# Design review: a nanobody against bacterial arsenate reductase

This site on bacterial arsenate reductase is a largely helical surface where leucines lie among glutamates, lysines and serines. A binder has to cover the nonpolar side chains while leaving their polar neighbors either solvated or paired.

Target sequence: MDYKAVHIVEETPSQEVILNWLETSGFELKQFFNTSGIKYRELGLKDKVGSLSNQEAAELLASDGMLLKRPILVENGTVKQIGYRKPYEELGLK

Starting nanobody: DVQLVESGGGLVQPGGSLRLSCAASESKVSDYLMAWYRQGPGEQRELVAVIFSSGILIYADSVKGRFTISRDNAKNMVYLLMSNLRPEDTAVYYCNRNADIPWGQGTQVTVSS

Predicted starting complex, target first:
């Protein structure tokens, strides 16, 4: 088992990485946004996020890392968990 | 070599207006999210206004109704029209493309009472 294939995202990902996550990971677009965050509120995104395409969401999330919901757990390039849901030891993180 | 050059800053009295310009080379501003950011003294850089490649606009609440972002695709320019300026708007203003290009020098806006 390769623990290094599973990691917590530490830096703001590129637009391309985020777009791939939106298209491949099965999570809804809004789940990637830190909807309780002050930056989300300050930009009025509650009224906008539902109308964004995956491309637009990727562009916005890459432009300001404080908008991205964290932590993000990635396994082999695919998002496994957004936010703290399951203890990380159940997901194989050491 | 810098691909985005900010200009148009200056010293202005409260209530005044300025138009900032962002000259882009090597890439079309219409192909990307373009944004204005600002950084006040001792503060973190913050997102102020966004224009998506689609043309959709987003503004921070602190500037909504006072600032207007726009672009001129023929001139490959992005603008920030700032009106009713307040001392709290004092900052260095930067433009960027998805925050994936090295930051330029920015343009200083000073609103002095």
């Amino acid at each position: 088992m390769d623990y290094k294939a599973v990691h917590i995202v530490e830096e703001t990902p590129s637009q391309e990485v985020i777009l791939n996550w939106l298209e491949t990971s099965g999570f809804e677009l809004k789940q990637f946004f830190n909807t309780s965050g002050i930056k989300y509120r300050e930009l009025g995104l509650k009224d906008k996020v539902g109308s964004l395409s995956n491309q637009e969401a990727a562009e916005l999330l890459a432009s300001d890392g404080m908008l991205l919901k964290r932590p993000i757990l990635v396994e082999n390039g695919t998002v496994k968990q957004i936010g703290y849901r399951k203890p990380y030891e159940e997901l194989g993180l050491k | 070599d810098v691909q985005l050059v900010e200009s148009g800053g200056g010293l202005v009295q409260p209530g005044g207006s300025l138009r900032l310009s962002c000259a882009a080379s090597e890439s079309k501003v219409s192909d990307y999210l373009m944004a204005w950011y600002r950084q006040g003294p001792g503060e973190q850089r913050e997102l102020v206004a966004v224009i998506f490649s689609s043309g959709i606009l987003i503004y921070a609440d602190s500037v909504k109704g006072r600032f207007t972002i726009s672009r001129d695709n023929a001139k490959n320019m992005v603008y920030l029209l700032m009106s009713n300026l307040r001392p709290e708007d004092t900052a260095v203003y930067y433009c960027n493309r998805n925050a994936d290009i090295p930051w330029g020098q920015g343009t200083q806006v000073t609103v002095s009472s």

All structures and binding outcomes here come from computation, not measurement. Numbering runs sequentially along each chain and follows no antibody scheme. Each trial makes substitutions in the best nanobody so far, called the parent, and is judged against it.

## The CDR1 and CDR3 contacts

Trial 1 makes Leu33Tyr/Asn98Lys. Binder Leu33, in CDR1, rests against target Glu59 and Leu60, while Asn98, in CDR3, hydrogen-bonds to target Gln15. The pair is predicted to strengthen binding and is carried forward.

Tyr33 lies against target Glu59 and Ser63 and hydrogen-bonds to the serine. Lys98 contacts target Gln15 and forms a salt bridge with Glu16, while binder Phe52 loses its contact with target Leu60. Either new polar interaction could explain the gain.

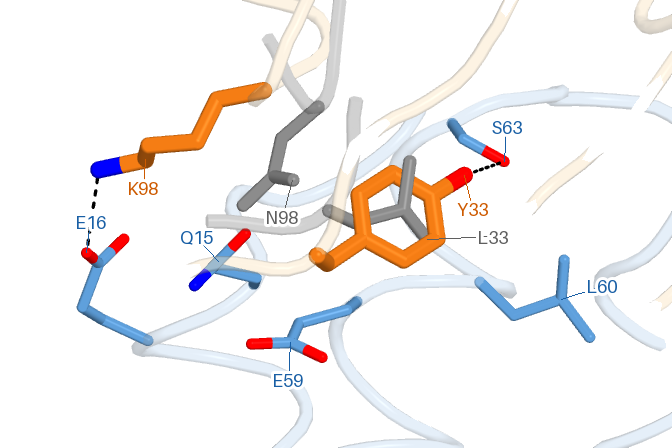
Leu33Tyr/Asn98Lys, with old side chains in gray, new ones in orange, and target Gln15, Glu16, Glu59, Leu60 and Ser63 in blue. Throughout, dashed lines are the polar contacts of just the one model drawn; some don't hold up in repeat predictions, and the text doesn't count them.

## CDR1 and CDR2 along the acidic helix

Trial 2 makes Phe52Gly/Ser54Arg in CDR2. Phe52 covers target Leu52 and Glu56, and Ser54 hydrogen-bonds to that glutamate. With this pair, predicted binding suffers, and the parent stays.

Gly52 only grazes target Glu56 and Glu59. Arg54 lies along target Ser53 and Glu56, with a backbone hydrogen bond to the latter. Binder Tyr33 and Ile56 gain contacts, which may be too little to replace the ring, though the two substitutions cannot be separated.

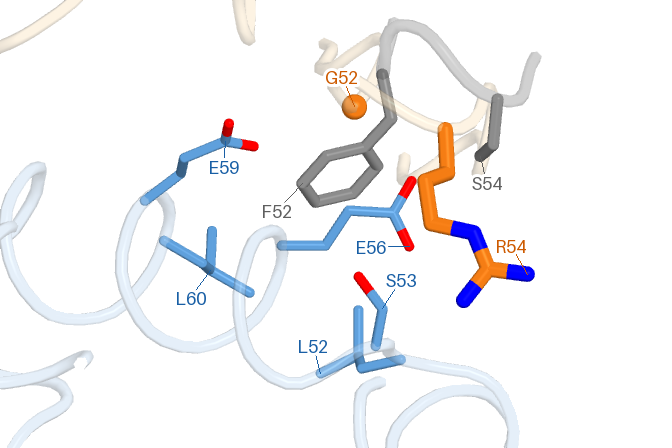
Phe52Gly/Ser54Arg beside target Leu52, Ser53, Glu56 and Glu59.

Trial 3, Tyr33Ile, replaces the ring that meets target Glu59 and Ser63. It renders the binder far less potent in the prediction and is dropped. No reliable bound arrangement emerges. Isoleucine cannot hydrogen-bond to Ser63, but neither could the starting leucine, so its branching near the backbone may also fit badly.

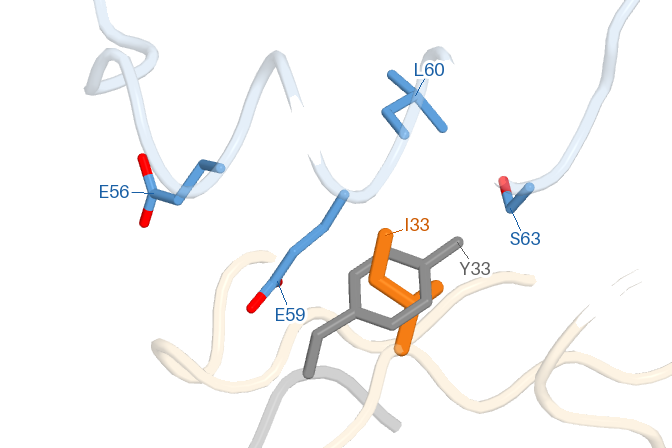
Tyr33Ile beside target Glu56, Glu59, Leu60 and Ser63.

Trial 4, Phe52Tyr/Ser54Asn, alters the ring over target Leu52 and the hydrogen-bond partner of target Glu56. The calculations indicate that this strongly disfavors complex formation, so the parent stands. The variant cannot be placed with confidence. Both substitutions add polar bulk, for which there may be no room.

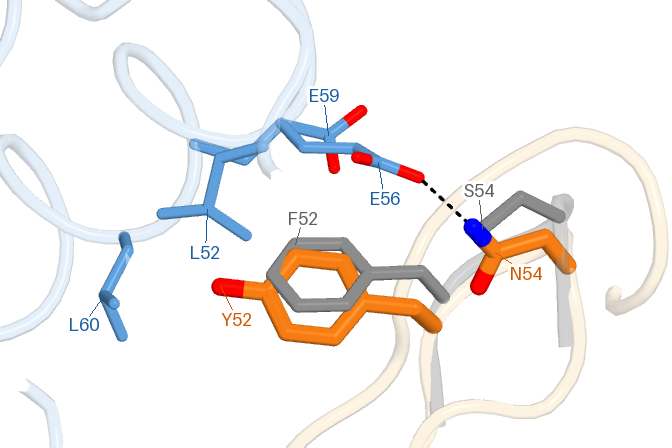
Phe52Tyr/Ser54Asn near target Leu52, Glu56, Glu59 and Leu60.

Trial 5, Tyr33Asn, puts a small amide where the tyrosine spans target Glu59 and Ser63. It greatly weakens predicted binding and is not kept. There is no trustworthy complex to inspect, but asparagine is probably too short and polar to cover this stretch of helix.

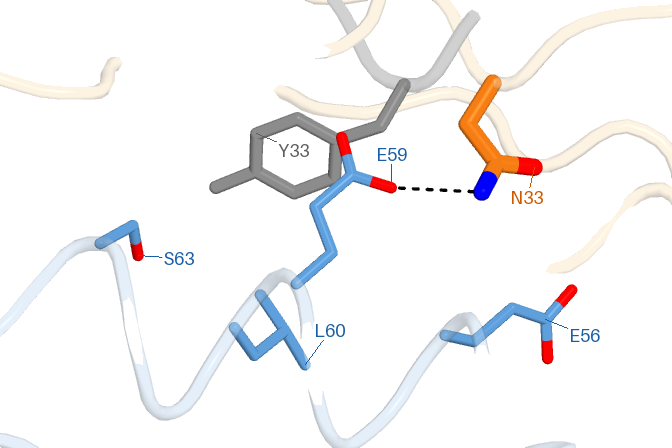
Tyr33Asn near target Glu56, Glu59, Leu60 and Ser63.

## The leucine patch and the surrounding loops

Trial 6, Ile58Tyr, changes the CDR2 residue seated on target Leu43 and Leu45. Here modelled binding suffers badly, and the parent is retained. The binder finds no dependable position, plausibly because a long phenol side chain cannot fit where the compact isoleucine sits.

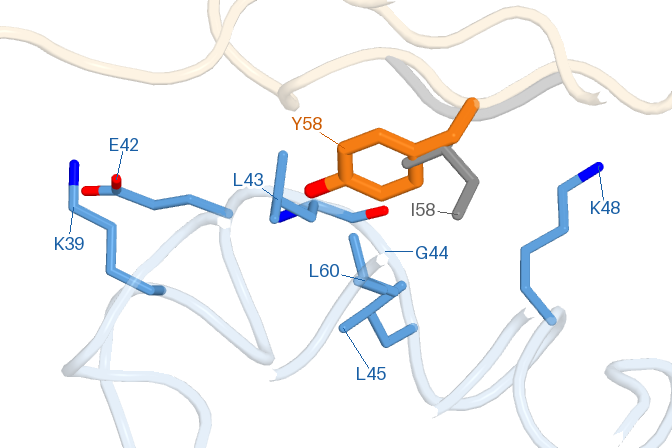
Ile58Tyr laid onto the parent's pose, with target Leu43, Leu45, Lys48 and Leu60.

Trial 7, Lys98Ser, removes the CDR3 side chain that touches target Gln15 and pairs with target Glu16. It leaves the binder about equally potent by calculation, and the parent keeps Lys98. Ser98 merely brushes Gln15, and the salt bridge is gone. That bridge therefore seems dispensable, which points indirectly to Tyr33 as the source of the gain in trial 1.

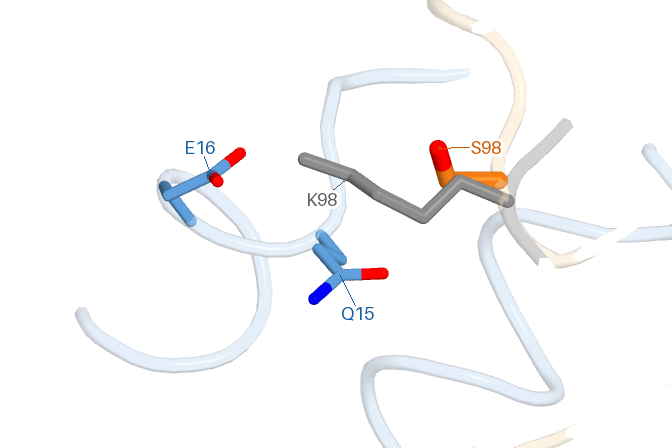
Lys98Ser beside target Gln15 and Glu16.

Trial 8, Ser54Asp/Ile58Met, changes the serine bonded to target Glu56 and the isoleucine on target Leu43 and Leu45. Complex formation is computed to be strongly disfavored, and neither substitution is kept. No credible complex results. Aspartate may repel Glu56, and flexible methionine may fit the leucines less well.

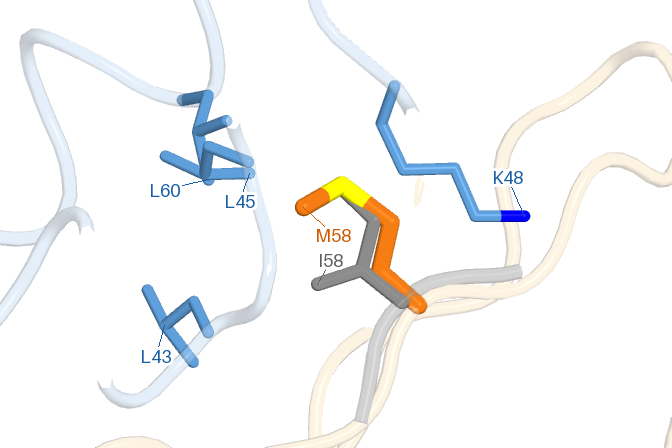
Ile58Met laid onto the parent's pose, with target Leu43, Leu45, Lys48 and Leu60.

Trial 9, Phe52Arg, puts a cation in place of the ring on target Leu52 and Glu56. It is predicted to weaken binding sharply, so Phe52 stays. The bound geometry is uncertain. Despite the nearby glutamates, nonpolar cover for the leucine seems to matter more here than complementary charge.

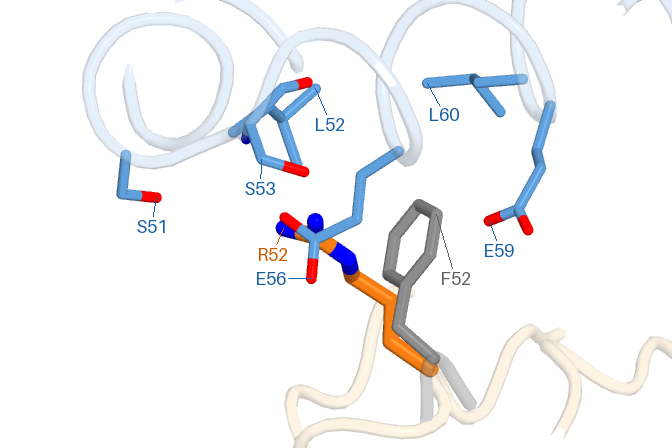
Phe52Arg laid onto the parent's pose, with target Leu52, Glu56, Glu59 and Leu60.

Trial 10, Ile58Ser, shrinks the side chain against target Leu43 and Leu45. Predicted binding suffers heavily, and the variant is set aside. It has no well-defined placement, and a small hydroxyl group would probably leave the leucines uncovered. Together with Ile58Tyr, this suggests that both size and nonpolar character matter.

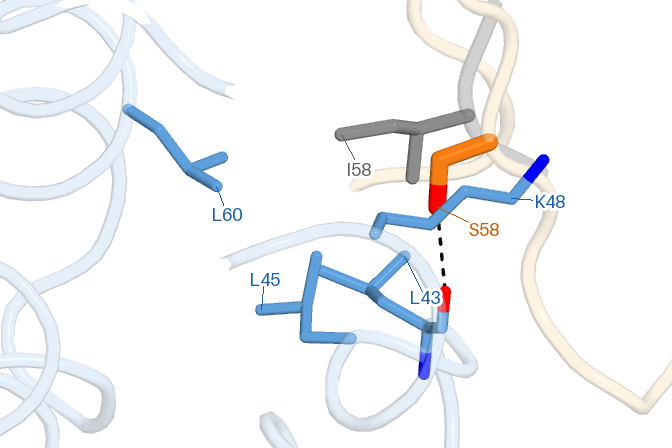
Ile58Ser near target Leu43, Leu45, Lys48 and Leu60.

Trial 11, Ser54Gly, removes the hydroxyl bonded to target Glu56. The binder is expected to be far less potent, and Ser54 remains. No convincing pose is found. The lost bond and a looser loop may both contribute, since the Arg54 variant in trial 2 still docks, with a backbone bond to Glu56.

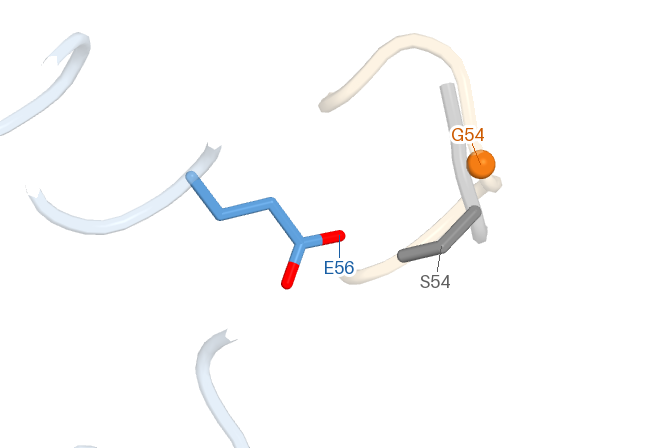
Ser54Gly beside target Glu56.

## The helix and its two ends

Trial 12, Ala99Val, enlarges a CDR3 residue that only skims target Ala62 and Ser63. The calculations indicate that it favors complex formation, and it joins the parent. Val99 now sits against Ser63, so its added methyl groups probably fill space that alanine leaves open.

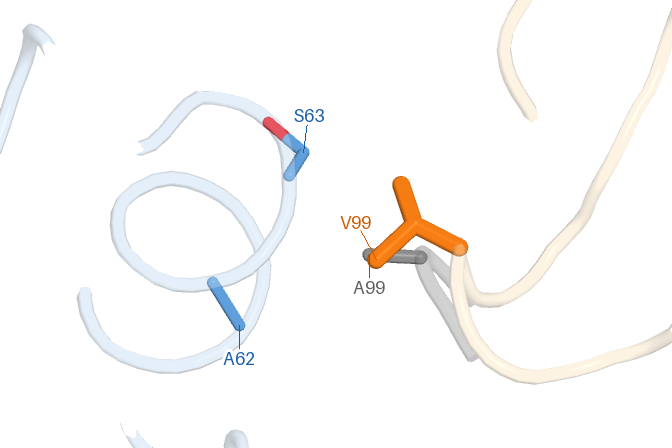
Ala99Val beside target Ala62 and Ser63.

Trial 13, Tyr33Asn/Phe52Lys, replaces one ring on target Glu59 and Ser63 and another on target Leu52 and Glu56. The pair greatly weakens modelled binding and is discarded. Its contacts cannot be read reliably. Tyr33Asn alone has a similar effect in trial 5, so this says little about the lysine.

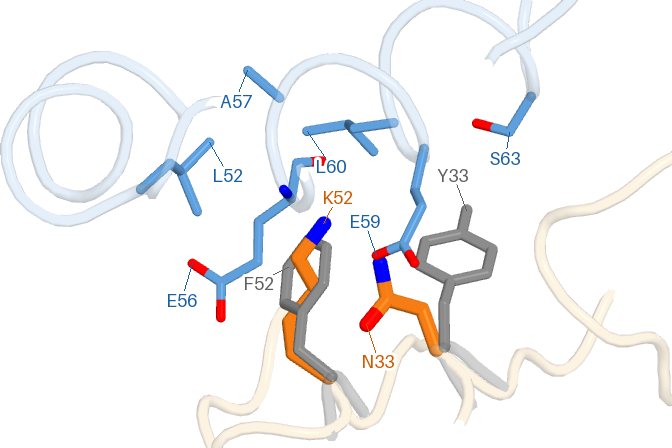
Tyr33Asn/Phe52Lys laid onto the parent's pose, with target Leu52, Glu56, Glu59 and Ser63.

Trial 14, Ile56Lys, changes a CDR2 residue that leans on target Leu52. With this substitution, predicted binding improves, and the variant becomes the parent.

Lys56 extends along target Ser51, Leu52 and Glu56 and hydrogen-bonds to Ser51. Its long chain and polar tip appear to suit this mixed surface, though shifts elsewhere may contribute. Binder Tyr33 and Phe52 reach target Leu60 and Glu59, respectively, and framework Arg45 gains a backbone hydrogen bond to target Lys39. In exchange, binder Leu57, Ile58 and Asp61 lose their respective contacts with target Lys48, Leu45 and Glu42.

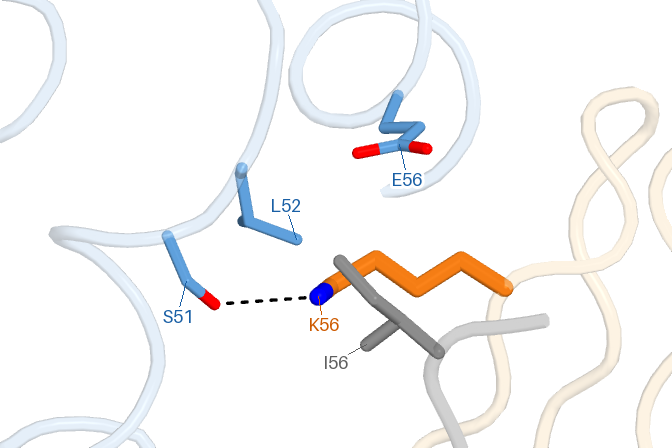
Ile56Lys beside target Ser51, Leu52 and Glu56.

Trial 15, Tyr33His, shrinks the ring that now spans target Glu59, Leu60 and Ser63. It renders the binder less potent in the model, and Tyr33 stays.

His33 still touches target Glu59 and hydrogen-bonds to Ser63, but no longer lies against Leu60 or the serine. Elsewhere, binder Lys56 gains a salt bridge with target Glu56, and binder Asp61 loses one with target Lys48. Since the Ser63 bond survives, tyrosine's broader coverage probably matters too.

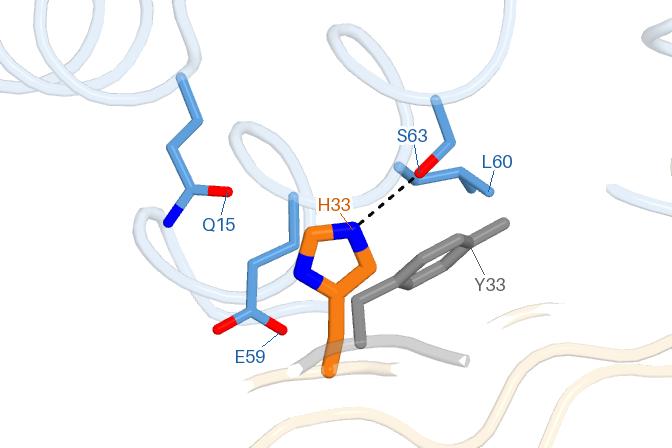
Tyr33His near target Gln15, Glu59, Leu60 and Ser63.

Trial 16, Tyr33Asn/Ile58Arg, replaces the ring over target Glu59, Leu60 and Ser63 and the isoleucine now against target Leu43 and Lys48. By calculation, the pair strongly disfavors complex formation, leaving the parent unchanged. No binding mode can be trusted. Arginine could repel Lys48, but Tyr33Asn may be enough to explain the loss.

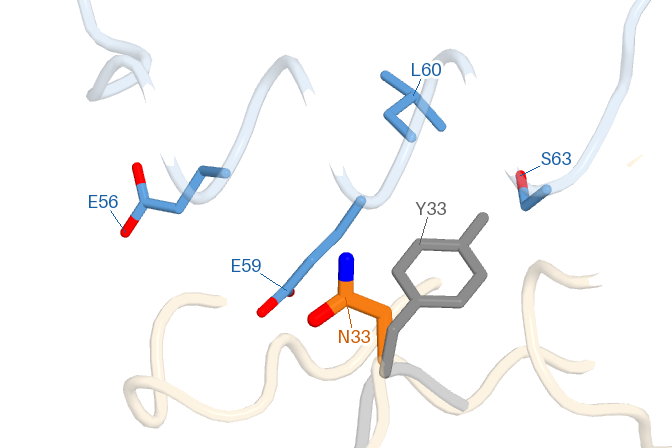
Tyr33Asn laid onto the parent's pose, with target Glu56, Glu59, Leu60 and Ser63.

Trial 17, Lys56Glu, reverses the charge of the residue that bonds to target Ser51 and lies along target Leu52 and Glu56. It leaves predicted binding about as it is, and Lys56 is retained. The new glutamate contacts only the target's Glu56, and binder Asp61 loses its salt bridge with target Lys48. The contacts do not explain this tolerance, but positive charge is unlikely to account for the gain in trial 14.

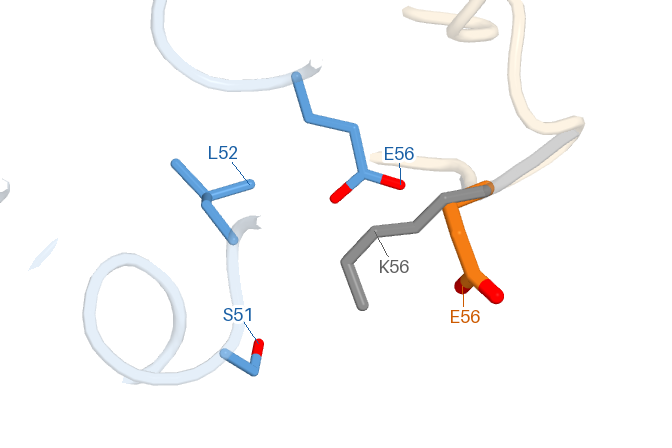
Lys56Glu beside target Ser51, Leu52 and Glu56.

## The interface as a whole

The best design carries Leu33Tyr/Ile56Lys/Asn98Lys/Ala99Val. It is predicted to bind far better than the starting nanobody, and its interface is modelled with confidence.

Final sequence: DVQLVESGGGLVQPGGSLRLSCAASESKVSDYYMAWYRQGPGEQRELVAVIFSSGKLIYADSVKGRFTISRDNAKNMVYLLMSNLRPEDTAVYYCNRKVDIPWGQGTQVTVSS

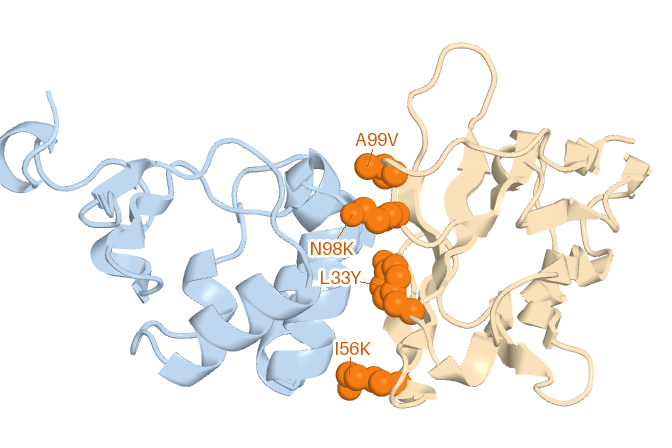
The final complex, with the target in pale blue, the binder in pale orange, and side chains that differ from the start as orange spheres.

The predictions favor an interface carried by binder positions 33, 52, 54 and 58. Tyrosine at 33 covers target Glu59 and Leu60 while bonding to Ser63. Phenylalanine at 52 gives target Leu52 a nonpolar ring, serine at 54 offers target Glu56 a small hydrogen-bond donor, and isoleucine at 58 fits against target Leu43.

At the edges, the predictions prefer valine to alanine at 99 and accept a long polar residue of either charge at 56, while 98 takes lysine or serine. They argue against smaller side chains at 33, arginine at 52, glycine at 54, and either a bulky ring or a small polar group at 58. Although the helix is acidic, they favor close fit and well-placed hydroxyls over added positive charge.